# Binder study guide: Alginate export domain-containing protein

The target is an alginate export domain-containing protein from an unclassified Elusimicrobiota bacterium.

Target sequence: MKENRIVRTIAGAAVFAAVLAAGPAPAKADPRSYVWTYEYMTVREGRAELEYYSTTEVPDTAAPETSAWKHQVELEYGLTARTDIAMYQNFKQNNTPASKTFSYDGMKLRLRHRLAEKGELPVDTLLYAEYVRSTDLSAQGALEAKLVLAKDLGRLNLAYNQVAEFPLEKVSAAEHRFSAAAGWKFSEIFKAGLEATGDYKADAYHAGPTVHLRARDMKVWANLGYLAGLNGDSKDAQTRLIVGVPF

Starting binder sequence: NKFAKMSLKEKIKEFFKIQEKIFKKSASDDDDDDEDDEITSLFQQLFALQFEIIKSLANGDDEEEEEEEQ

Predicted structure:
């Protein structure tokens, strides 16, 4: 059996990207708090950030060796004071007792725009759009849009995302989701909170804790979230790790 | 690297060319071992080019302006 050539490709690319991103990090940037829920933030104008995502879904926690993983490498850049862009490269990994597969899963291009400066509106509001293209080259891809509502109340952050995703060839087939979070900033290096997500069409809902850690030199941060399924149509567990390196 | 001398516009065009090659090779069910090395090289080029694009955006793409003036 030949080794999975995509695994070697991803490892090589990830190491190369990490080496290129190892430059000095910006001081003072406050990184993300959550793993599923977006908040009111864009990359600082003229700055960049590299992020790695590892997302795991376990349908049945009694059989955790059956799992689906998604890996994403994201590069972000601040275009203006309130607008940023990003590109993702996506990979999927499916594990069963009998088989383990790893393959390229496509790319995303993303735009985020903060409508105003923080605090100017009653609720901080950000618009998010992304184009998603899978490896199915016969399809035109999909558009995902998010309305992000958030508010800081001292150390407490509240965030809510209303999400719609639709294939470009059939806009009337839009699917709707939400994500919500509440988090507490304990220090400049530690935050913790709760997230909840829902997919209305799948009737799947998840909720659970999220933690954030940041290195004291501010060069790297990591977020870890674990969400449990809330009904029989939900997979039992979802876990996500995000590691970010601003530069 | 070979991308550093390109203008921003050329870097963006080259990026999408490499992206399309990755899509085409990923869509084929070819299990040829030689394609592992090619796919790895394409991703290495893609990520290197992404960082060069970021550098051009951060520095204002001075090389493109110099070429136009000459």
């Amino acid at each position: 059996m030949k080794e999975n050539r995509i695994v070697r490709t991803i490892a090589g690319a990830a190491v190369f990207a990490a080496v290129l991103a190892a430059g000095p990090a910006p001081a003072k940037a406050d990184p993300r708090s959550y793993v599923w829920t977006y908040e009111y933030m864009t990359v600082r104008e003229g700055r960049a950030e590299l992020e790695y995502y590892s997302t795991t879904e376990v349908p049945d926690t009694a059989a955790p060796e059956t799992s689906a993983w998604k890996h994403q490498v994201e590069l972000e850049y601040g275009l203006t004071a309130r607008t940023d862009i990003a590109m993702y490269q996506n990979f999927k990994q499916n594990n069963t007792p009998a088989s383990k597969t790893f393959s390229y899963d496509g790319m995303k291009l993303r735009l985020r725009h903060r409508l105003a400066e923080k605090g100017e509106l009653p609720v901080d509001t950000l618009l998010y759009a992304e184009y998603v293209r899978s490896t199915d080259l016969s399809a035109q891809g999909a558009l995902e849009a998010k309305l992000v509502l958030a508010k800081d109340l001292g150390r407490l952050n509240l965030a809510y995302n209303q999400v719609a995703e639709f294939p470009l060839e059939k806009v009337s087939a839009a699917e709707h989701r939400f994500s919500a979070a509440a988090g507490w900033k304990f220090s400049e290096i530690f935050k913790a909170g709760l997230e909840a997500t829902g997919d209305y069409k799948a009737d799947a809902y998840h909720a659970g804790p999220t933690v954030h850690l940041r290195a004291r030199d501010m060069k790297v941060w990591a977020n870890l979230g674990y969400l449990a399924g809330l009904n029989g149509d939900s997979k039992d567990a979802q876990t996500r790790l995000i590691v970010g390196v601003p530069f | 690297n070979k991308f550093a001398k390109m203008s921003l516009k050329e870097k963006i065009k080259e990026f999408f060319k490499i992206q399309e090659k990755i899509f085409k090779k990923s869509a084929s069910d070819d299990d040829d071992d030689d394609e592992d090395d090619e796919i790895t090289s394409l991703f290495q080029q893609l990520f290197a080019l992404q960082f060069e694009i970021i550098k051009s955006l951060a520095n204002g793409d001075d090389e493109e302006e110099e070429e136009e003036e000459q």

Every structure and every verdict on binding below is computed; none has been tested at the bench.

## 1. F23E/F51H

The first incumbent is the starting binder. What happens when Phe23 on the binder's helix 1 becomes Glu and Phe51 on its helix 2 becomes His?

Prediction: the double substitution is expected to reduce affinity, so the incumbent stays. Before the change, Phe23 lies against the target's Tyr104, Gly106, Met107, Arg133, Thr135 and Leu137, while Phe51 covers the target's Leu75 and Phe247. Afterwards, the model places neither new side chain reliably. A likely reason is that both swaps put polar groups against largely nonpolar surface, but the step cannot say which one matters more.

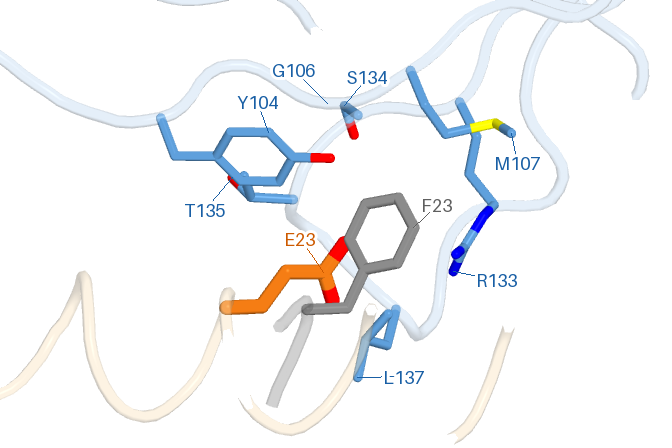
Close-up of F23E near the target's Tyr104, Met107, Arg133 and Leu137, with the old side chain in gray, the new one in orange and the target's residues in blue. These views use one predicted model apiece and draw its polar contacts as dashes; a bond that most other predictions lack is treated as absent in the text.

## 2. I54Q

Ile54 sits on the binder's helix 2. How does the design fare when it alone becomes Gln?

Prediction: the variant is expected to be a weaker binder, and the incumbent is kept. Ile54 touches the target's Leu75 and Tyr77, and no trustworthy placement emerges for Gln54. The two side chains are similar in length, so the likelier problem is polarity: an amide probably suits the side chain of Leu75 less well than a hydrocarbon does.

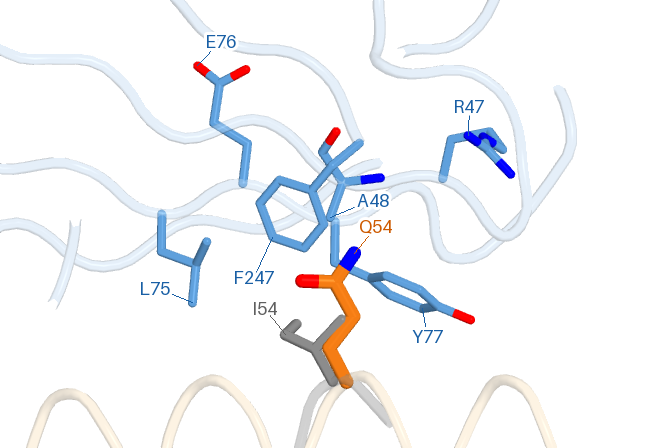
Close-up of I54Q, laid onto the earlier design's pose, with the target's Leu75, Tyr77 and Phe247 among the residues drawn.

## 3. F23I/K24R

Two neighbors on helix 1 change together: Phe23 becomes Ile and Lys24 becomes Arg. Is the pair better or worse than the incumbent?

Prediction: predicted affinity increases, and both substitutions are carried forward in a new incumbent. Ile23 keeps contact with the target's Tyr104, Thr135 and Leu137 but gives up Gly106, Met107 and Arg133. Arg24 now lies along Leu137, which Lys24 only grazes. The whole pose also shifts: Phe16 gains Met107, while Gln19 loses its hydrogen bond to Gln89 and Glu20 its salt bridge with Arg133. The gain may come from a smaller side chain at 23 letting the helix resettle, though the pair is not separated here.

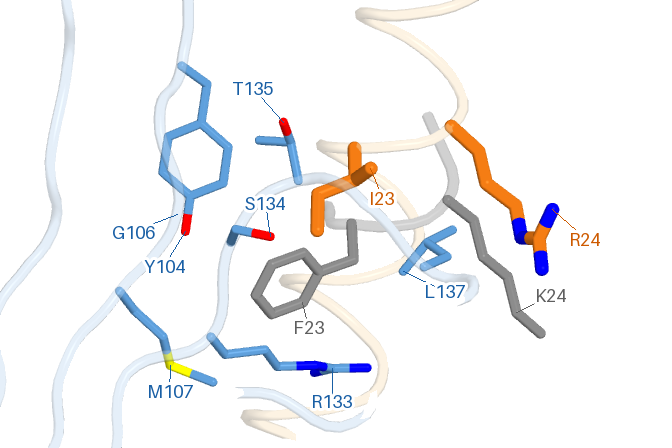
Close-up of F23I/K24R beside the target's Tyr104, Arg133, Thr135 and Leu137.

## 4. F16K/Q19L

Still on helix 1, Phe16 becomes Lys and Gln19 becomes Leu. What does this do to the new incumbent?

Prediction: a large drop in affinity is expected, and neither substitution is kept. In the incumbent, Phe16 rests on the target's Met107 and Arg133. Gln19 hydrogen-bonds to Tyr104 and Arg133 and also touches Met107. The model cannot position either replacement with confidence. Lys16 would bring a positive charge toward Arg133, and Leu19 cannot make side-chain hydrogen bonds; either could hurt, and this step alone does not divide the blame.

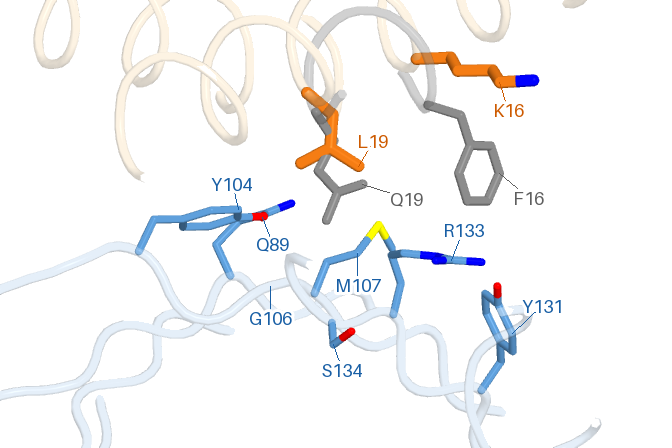
Close-up of F16K/Q19L, with the target's Gln89, Tyr104, Met107 and Arg133 among the residues drawn.

## 5. F47S/I54F

On helix 2, Phe47 becomes Ser while Ile54 becomes Phe. Does one large side chain make up for losing another?

Prediction: no; the variant is expected to be a weaker binder, and the incumbent remains. Phe47 covers the target's Val73 and Gln89, and Ile54 meets Leu75, Tyr77 and Met87. Neither new residue receives a dependable position. Ser is much smaller than Phe and probably leaves Val73 poorly covered, but the contribution of Phe54 cannot be isolated.

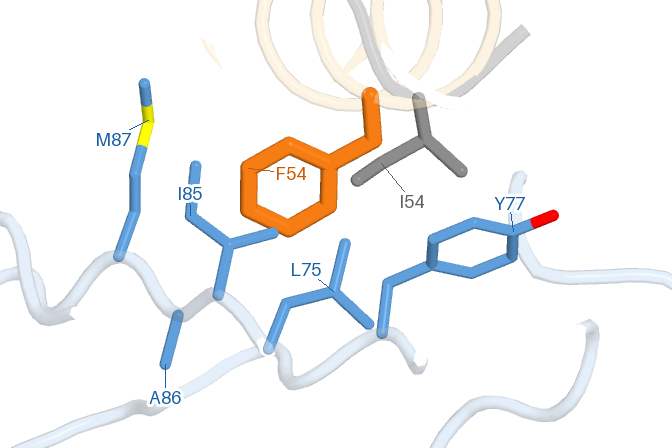
Close-up of I54F near the target's Leu75, Tyr77, Ile85 and Met87.

## 6. F47W/Q50H

Here Phe47 becomes Trp, a larger aromatic residue, and Gln50, one turn further along helix 2, becomes His. Is more aromatic surface helpful?

Prediction: predicted affinity decreases, and the incumbent stands. Trp47 keeps the target's Val73 and Gln89 and adds Leu75 and Met87. His50 reaches Leu75 and Met87 but loses Gln50's hydrogen bond to Gln89. Elsewhere, the binder's Phe51 loses Leu75 and Phe247, and Gln19 no longer rests on Tyr104. The larger Trp may be crowding its neighbors, so that local gains are paid for nearby.

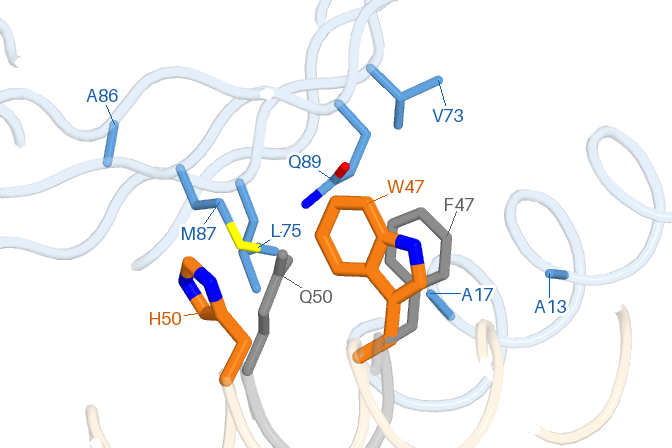
Close-up of F47W/Q50H, with the target's Val73, Leu75, Met87 and Gln89 among the residues drawn.

## 7. I23A/L46K

Ile23, on helix 1, is cut back to Ala, and Leu46, on helix 2, becomes Lys. How does the incumbent compare?

Prediction: the incumbent is far ahead, as this pair is expected to reduce affinity sharply. Ile23 touches the target's Tyr104, Thr135 and Leu137, and Leu46 lies on Gln89. Neither replacement settles into a credible place. Ala offers much less surface than Ile, and Lys adds a charge, so both are plausible causes that remain entangled.

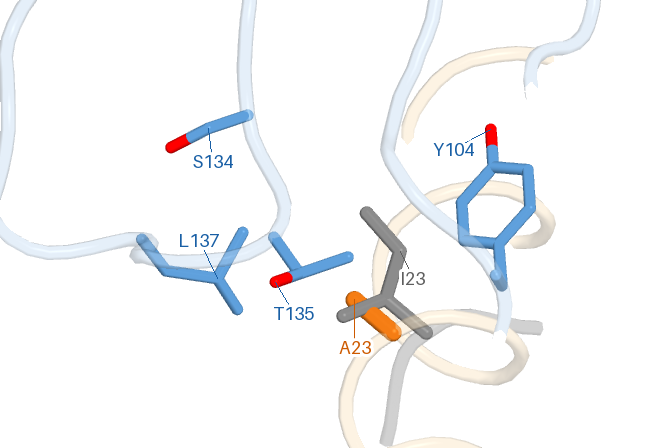
Close-up of I23A by the target's Tyr104, Ser134, Thr135 and Leu137.

## 8. I54L/L57Q

Ile54 becomes its isomer Leu, and Leu57, further along helix 2, becomes Gln. Is this a mild change?

Prediction: not by this reckoning; the variant is expected to be a much weaker binder and is set aside. Ile54 contacts the target's Leu75, Tyr77 and Met87, while Leu57 rests on Tyr77. Both contacts become uncertain in the model. Leu54 is as nonpolar as Ile, so the polar Gln57 is the more obvious suspect, but that is inference, since neither is tried alone.

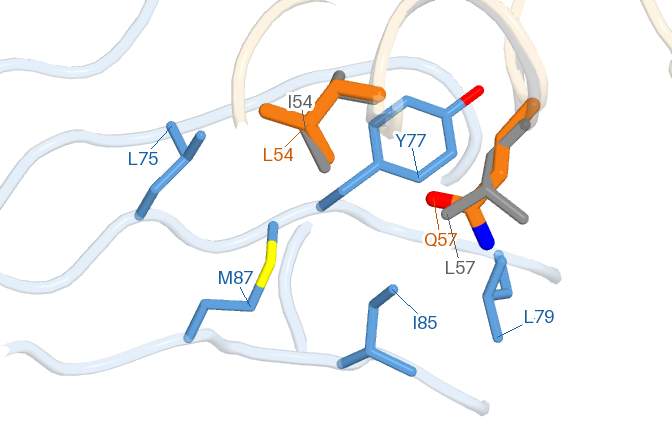
Close-up of I54L/L57Q, laid onto the earlier design's pose, near the target's Leu75, Tyr77, Leu79 and Met87.

## 9. Q19L

Gln19 becomes Leu again, this time with Phe16 left alone. What does the single substitution do?

Prediction: by itself it is expected to reduce affinity greatly, so Gln19 stays in the incumbent. Gln19 hydrogen-bonds to the target's Tyr104 and Arg133 and lies against Met107; Leu19 has no reliable placement. The lost hydrogen-bonding ability is the likely cause. The result also shows that Q19L is enough for a large predicted loss without F16K, whose own effect stays unknown.

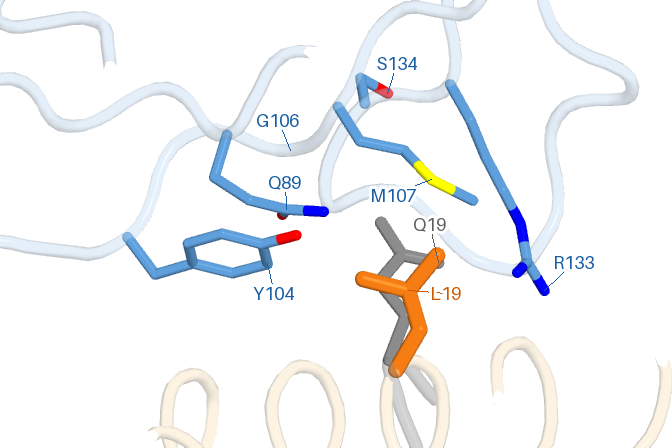
Close-up of Q19L, laid onto the earlier design's pose, with the target's Gln89, Tyr104, Met107 and Arg133 among the residues drawn.

## 10. Q19N

Asn carries the same amide as Gln on a side chain one carbon shorter. What if it takes position 19?

Prediction: a large gain in affinity is expected, and Asn19 joins the incumbent. Gln19 bonds to the target's Tyr104 and Arg133; Asn19 bonds to Tyr104 and Gln89 instead, still touching Met107. A salt bridge between the binder's Asp36 and the target's Arg8 disappears, evidently without spoiling the result. The shorter amide may simply suit the polar pair Gln89 and Tyr104 better.

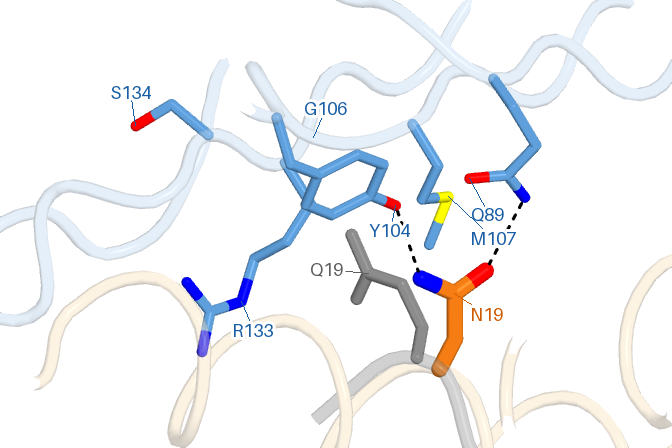
Close-up of Q19N beside the target's Gln89, Tyr104, Met107 and Arg133.

## 11. I23Y

Ile23 on helix 1 becomes Tyr, which is larger, aromatic and able to hydrogen-bond. Does the extra reach pay?

Prediction: the variant is expected to be a far weaker binder, and Ile23 is retained. Yet Tyr23 makes more contacts, not fewer. Ile23 touches the target's Arg133 and Thr135; Tyr23 spans Tyr104, Gly106, Met107 and the stretch from Arg133 to Leu137, and its side chain hydrogen-bonds to the backbone of Met107 and Arg133. The contacts do not explain the fall, a reminder that counting them is not enough.

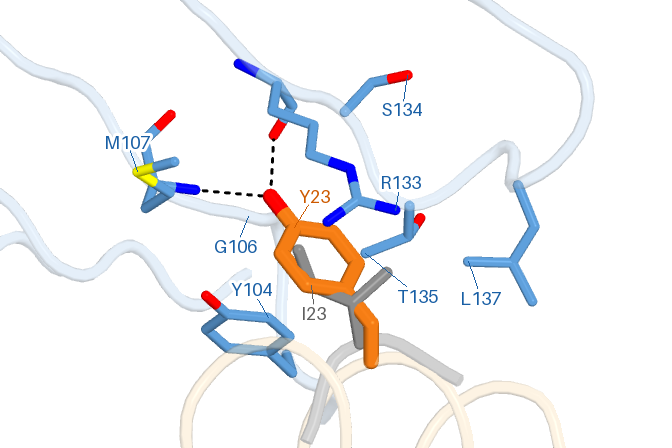
Close-up of I23Y, with the target's Tyr104, Met107, Arg133 and Leu137 among the residues drawn.

## 12. E20D/Q50R

Glu20 on helix 1 shortens to Asp, keeping its charge, and Gln50 on helix 2 becomes Arg. How do they fare together?

Prediction: affinity is expected to fall steeply, and the incumbent is unchanged. Glu20 forms a salt bridge with the target's Arg133, while Gln50 touches Met87 and hydrogen-bonds to Gln89. The model gives no firm position for either new residue. Asp may be too short to hold the salt bridge, and Arg brings a charge near Met87, but the two effects cannot be told apart.

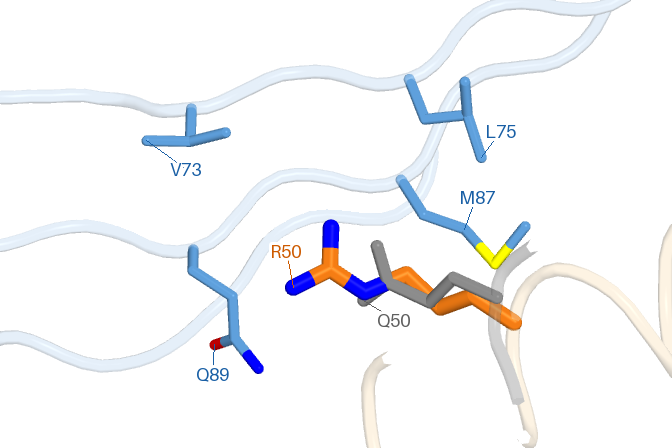
Close-up of Q50R near the target's Val73, Leu75, Met87 and Gln89.

## 13. S28M/I54A

Ser28 lies in a loop of the binder and becomes Met; Ile54 on helix 2 becomes Ala. What follows?

Prediction: the pair is expected to be much weaker than the incumbent, which holds its place. Residue 28 has no lasting contact with the target before or after. Ile54, by contrast, meets the target's Leu75, Tyr77 and Met87, and Ala54 keeps only a faint touch on Leu75. Nearby, Phe15 loses Leu109, Gln50 its hydrogen bond to Gln89, and Phe51 its contact with Leu75. Ala is probably too small to fill Ile's place, although S28M is not ruled out as a contributor.

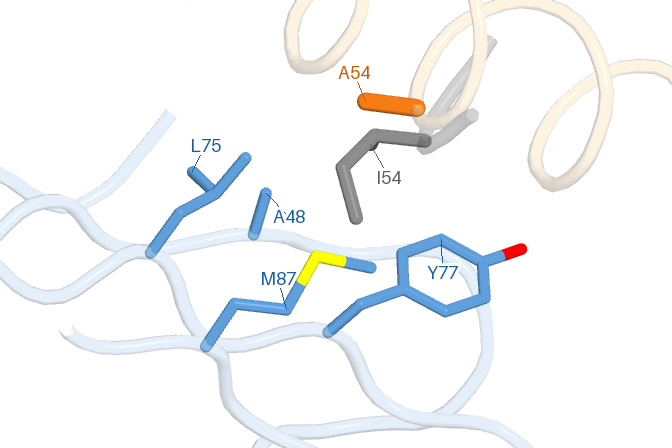
Close-up of I54A by the target's Ala48, Leu75, Tyr77 and Met87.

## 14. F43Y/F51W

Two aromatic residues on helix 2 are exchanged for other aromatics: Phe43 for Tyr and Phe51 for Trp. Is the character of the surface enough?

Prediction: predicted affinity decreases by a wide margin, and both Phe residues stay in the incumbent. Tyr43 keeps every partner of Phe43: the target's Thr9, Phe91 and Tyr104. Trp51 holds on to the target's Leu20, Leu75 and Phe247, trading Phe16 for Ala48. Such small differences do not account for so large a drop. The added hydroxyl or the bulkier Trp could be at fault, but the contacts do not show it.

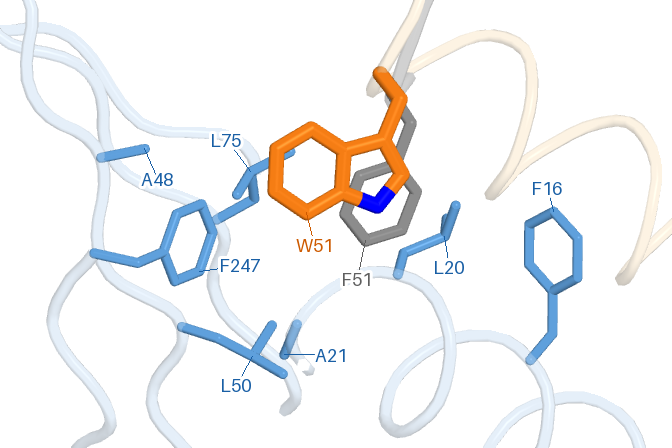
Close-up of F51W, with the target's Phe16, Leu20, Leu75 and Phe247 among the residues drawn.

## 15. I22L/Q50M

Ile22 on helix 1 becomes Leu, and Gln50 on helix 2 becomes Met. Does the incumbent survive?

Prediction: it is replaced, as the pair is expected to enhance affinity, and both substitutions are kept. Leu22 touches the target's Tyr104 just as Ile22 does. Met50 gives up the hydrogen bond to Gln89 but still lies against that residue and Met87, and adds Leu75. A flexible, nonpolar side chain plausibly suits Leu75 and Met87, though I22L may share the credit.

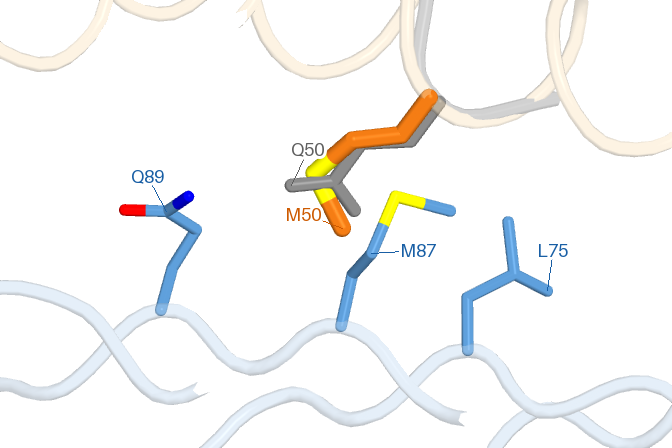
Close-up of Q50M beside the target's Leu75, Met87 and Gln89.

## The final design

The last incumbent is the best design overall. It carries Asn19, Leu22, Ile23, Arg24 and Met50, and is predicted to be a far stronger binder than the starting sequence.

Final binder sequence: NKFAKMSLKEKIKEFFKINEKLIRKSASDDDDDDEDDEITSLFQQLFALMFEIIKSLANGDDEEEEEEEQ

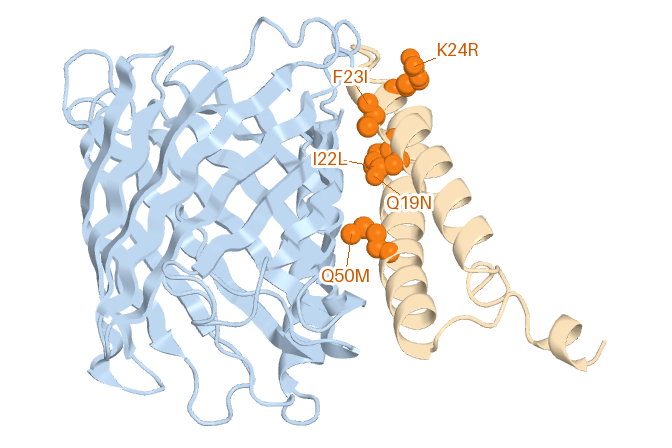
The whole final complex, with the target in pale blue, the binder in pale orange and the side chains that differ from the start as orange spheres.

## What this target wants from a binder

The predictions favor two helices with different jobs. On helix 1, position 19 wants a short amide that can hydrogen-bond to the target's Gln89 and Tyr104; Leu there is costly even as a single change. Position 23 favors mid-sized, nonpolar Ile. Tyr fails there alone despite its many contacts, while Glu and Ala fail only in company. Glu20, which pairs with the target's Arg133 in the final model, is best left in place, though its one replacement is tested alongside another.

Helix 2 supplies a mostly nonpolar face for the target's Val73, Leu75, Tyr77 and Met87. Ile54 is the steadiest lesson: Gln fails alone, and Phe, Leu and Ala fail in pairs. Phe47, Phe51 and Leu57 also look worth keeping, with less certainty, because every change to them comes with a partner. At position 50, Met appears in an improved pair, whereas His and Arg appear in weaker ones.

In short, the predictions favor matching size as well as polarity, keeping polar groups where they find partners, and avoiding both charge on the nonpolar face and extra bulk added merely to gain contacts.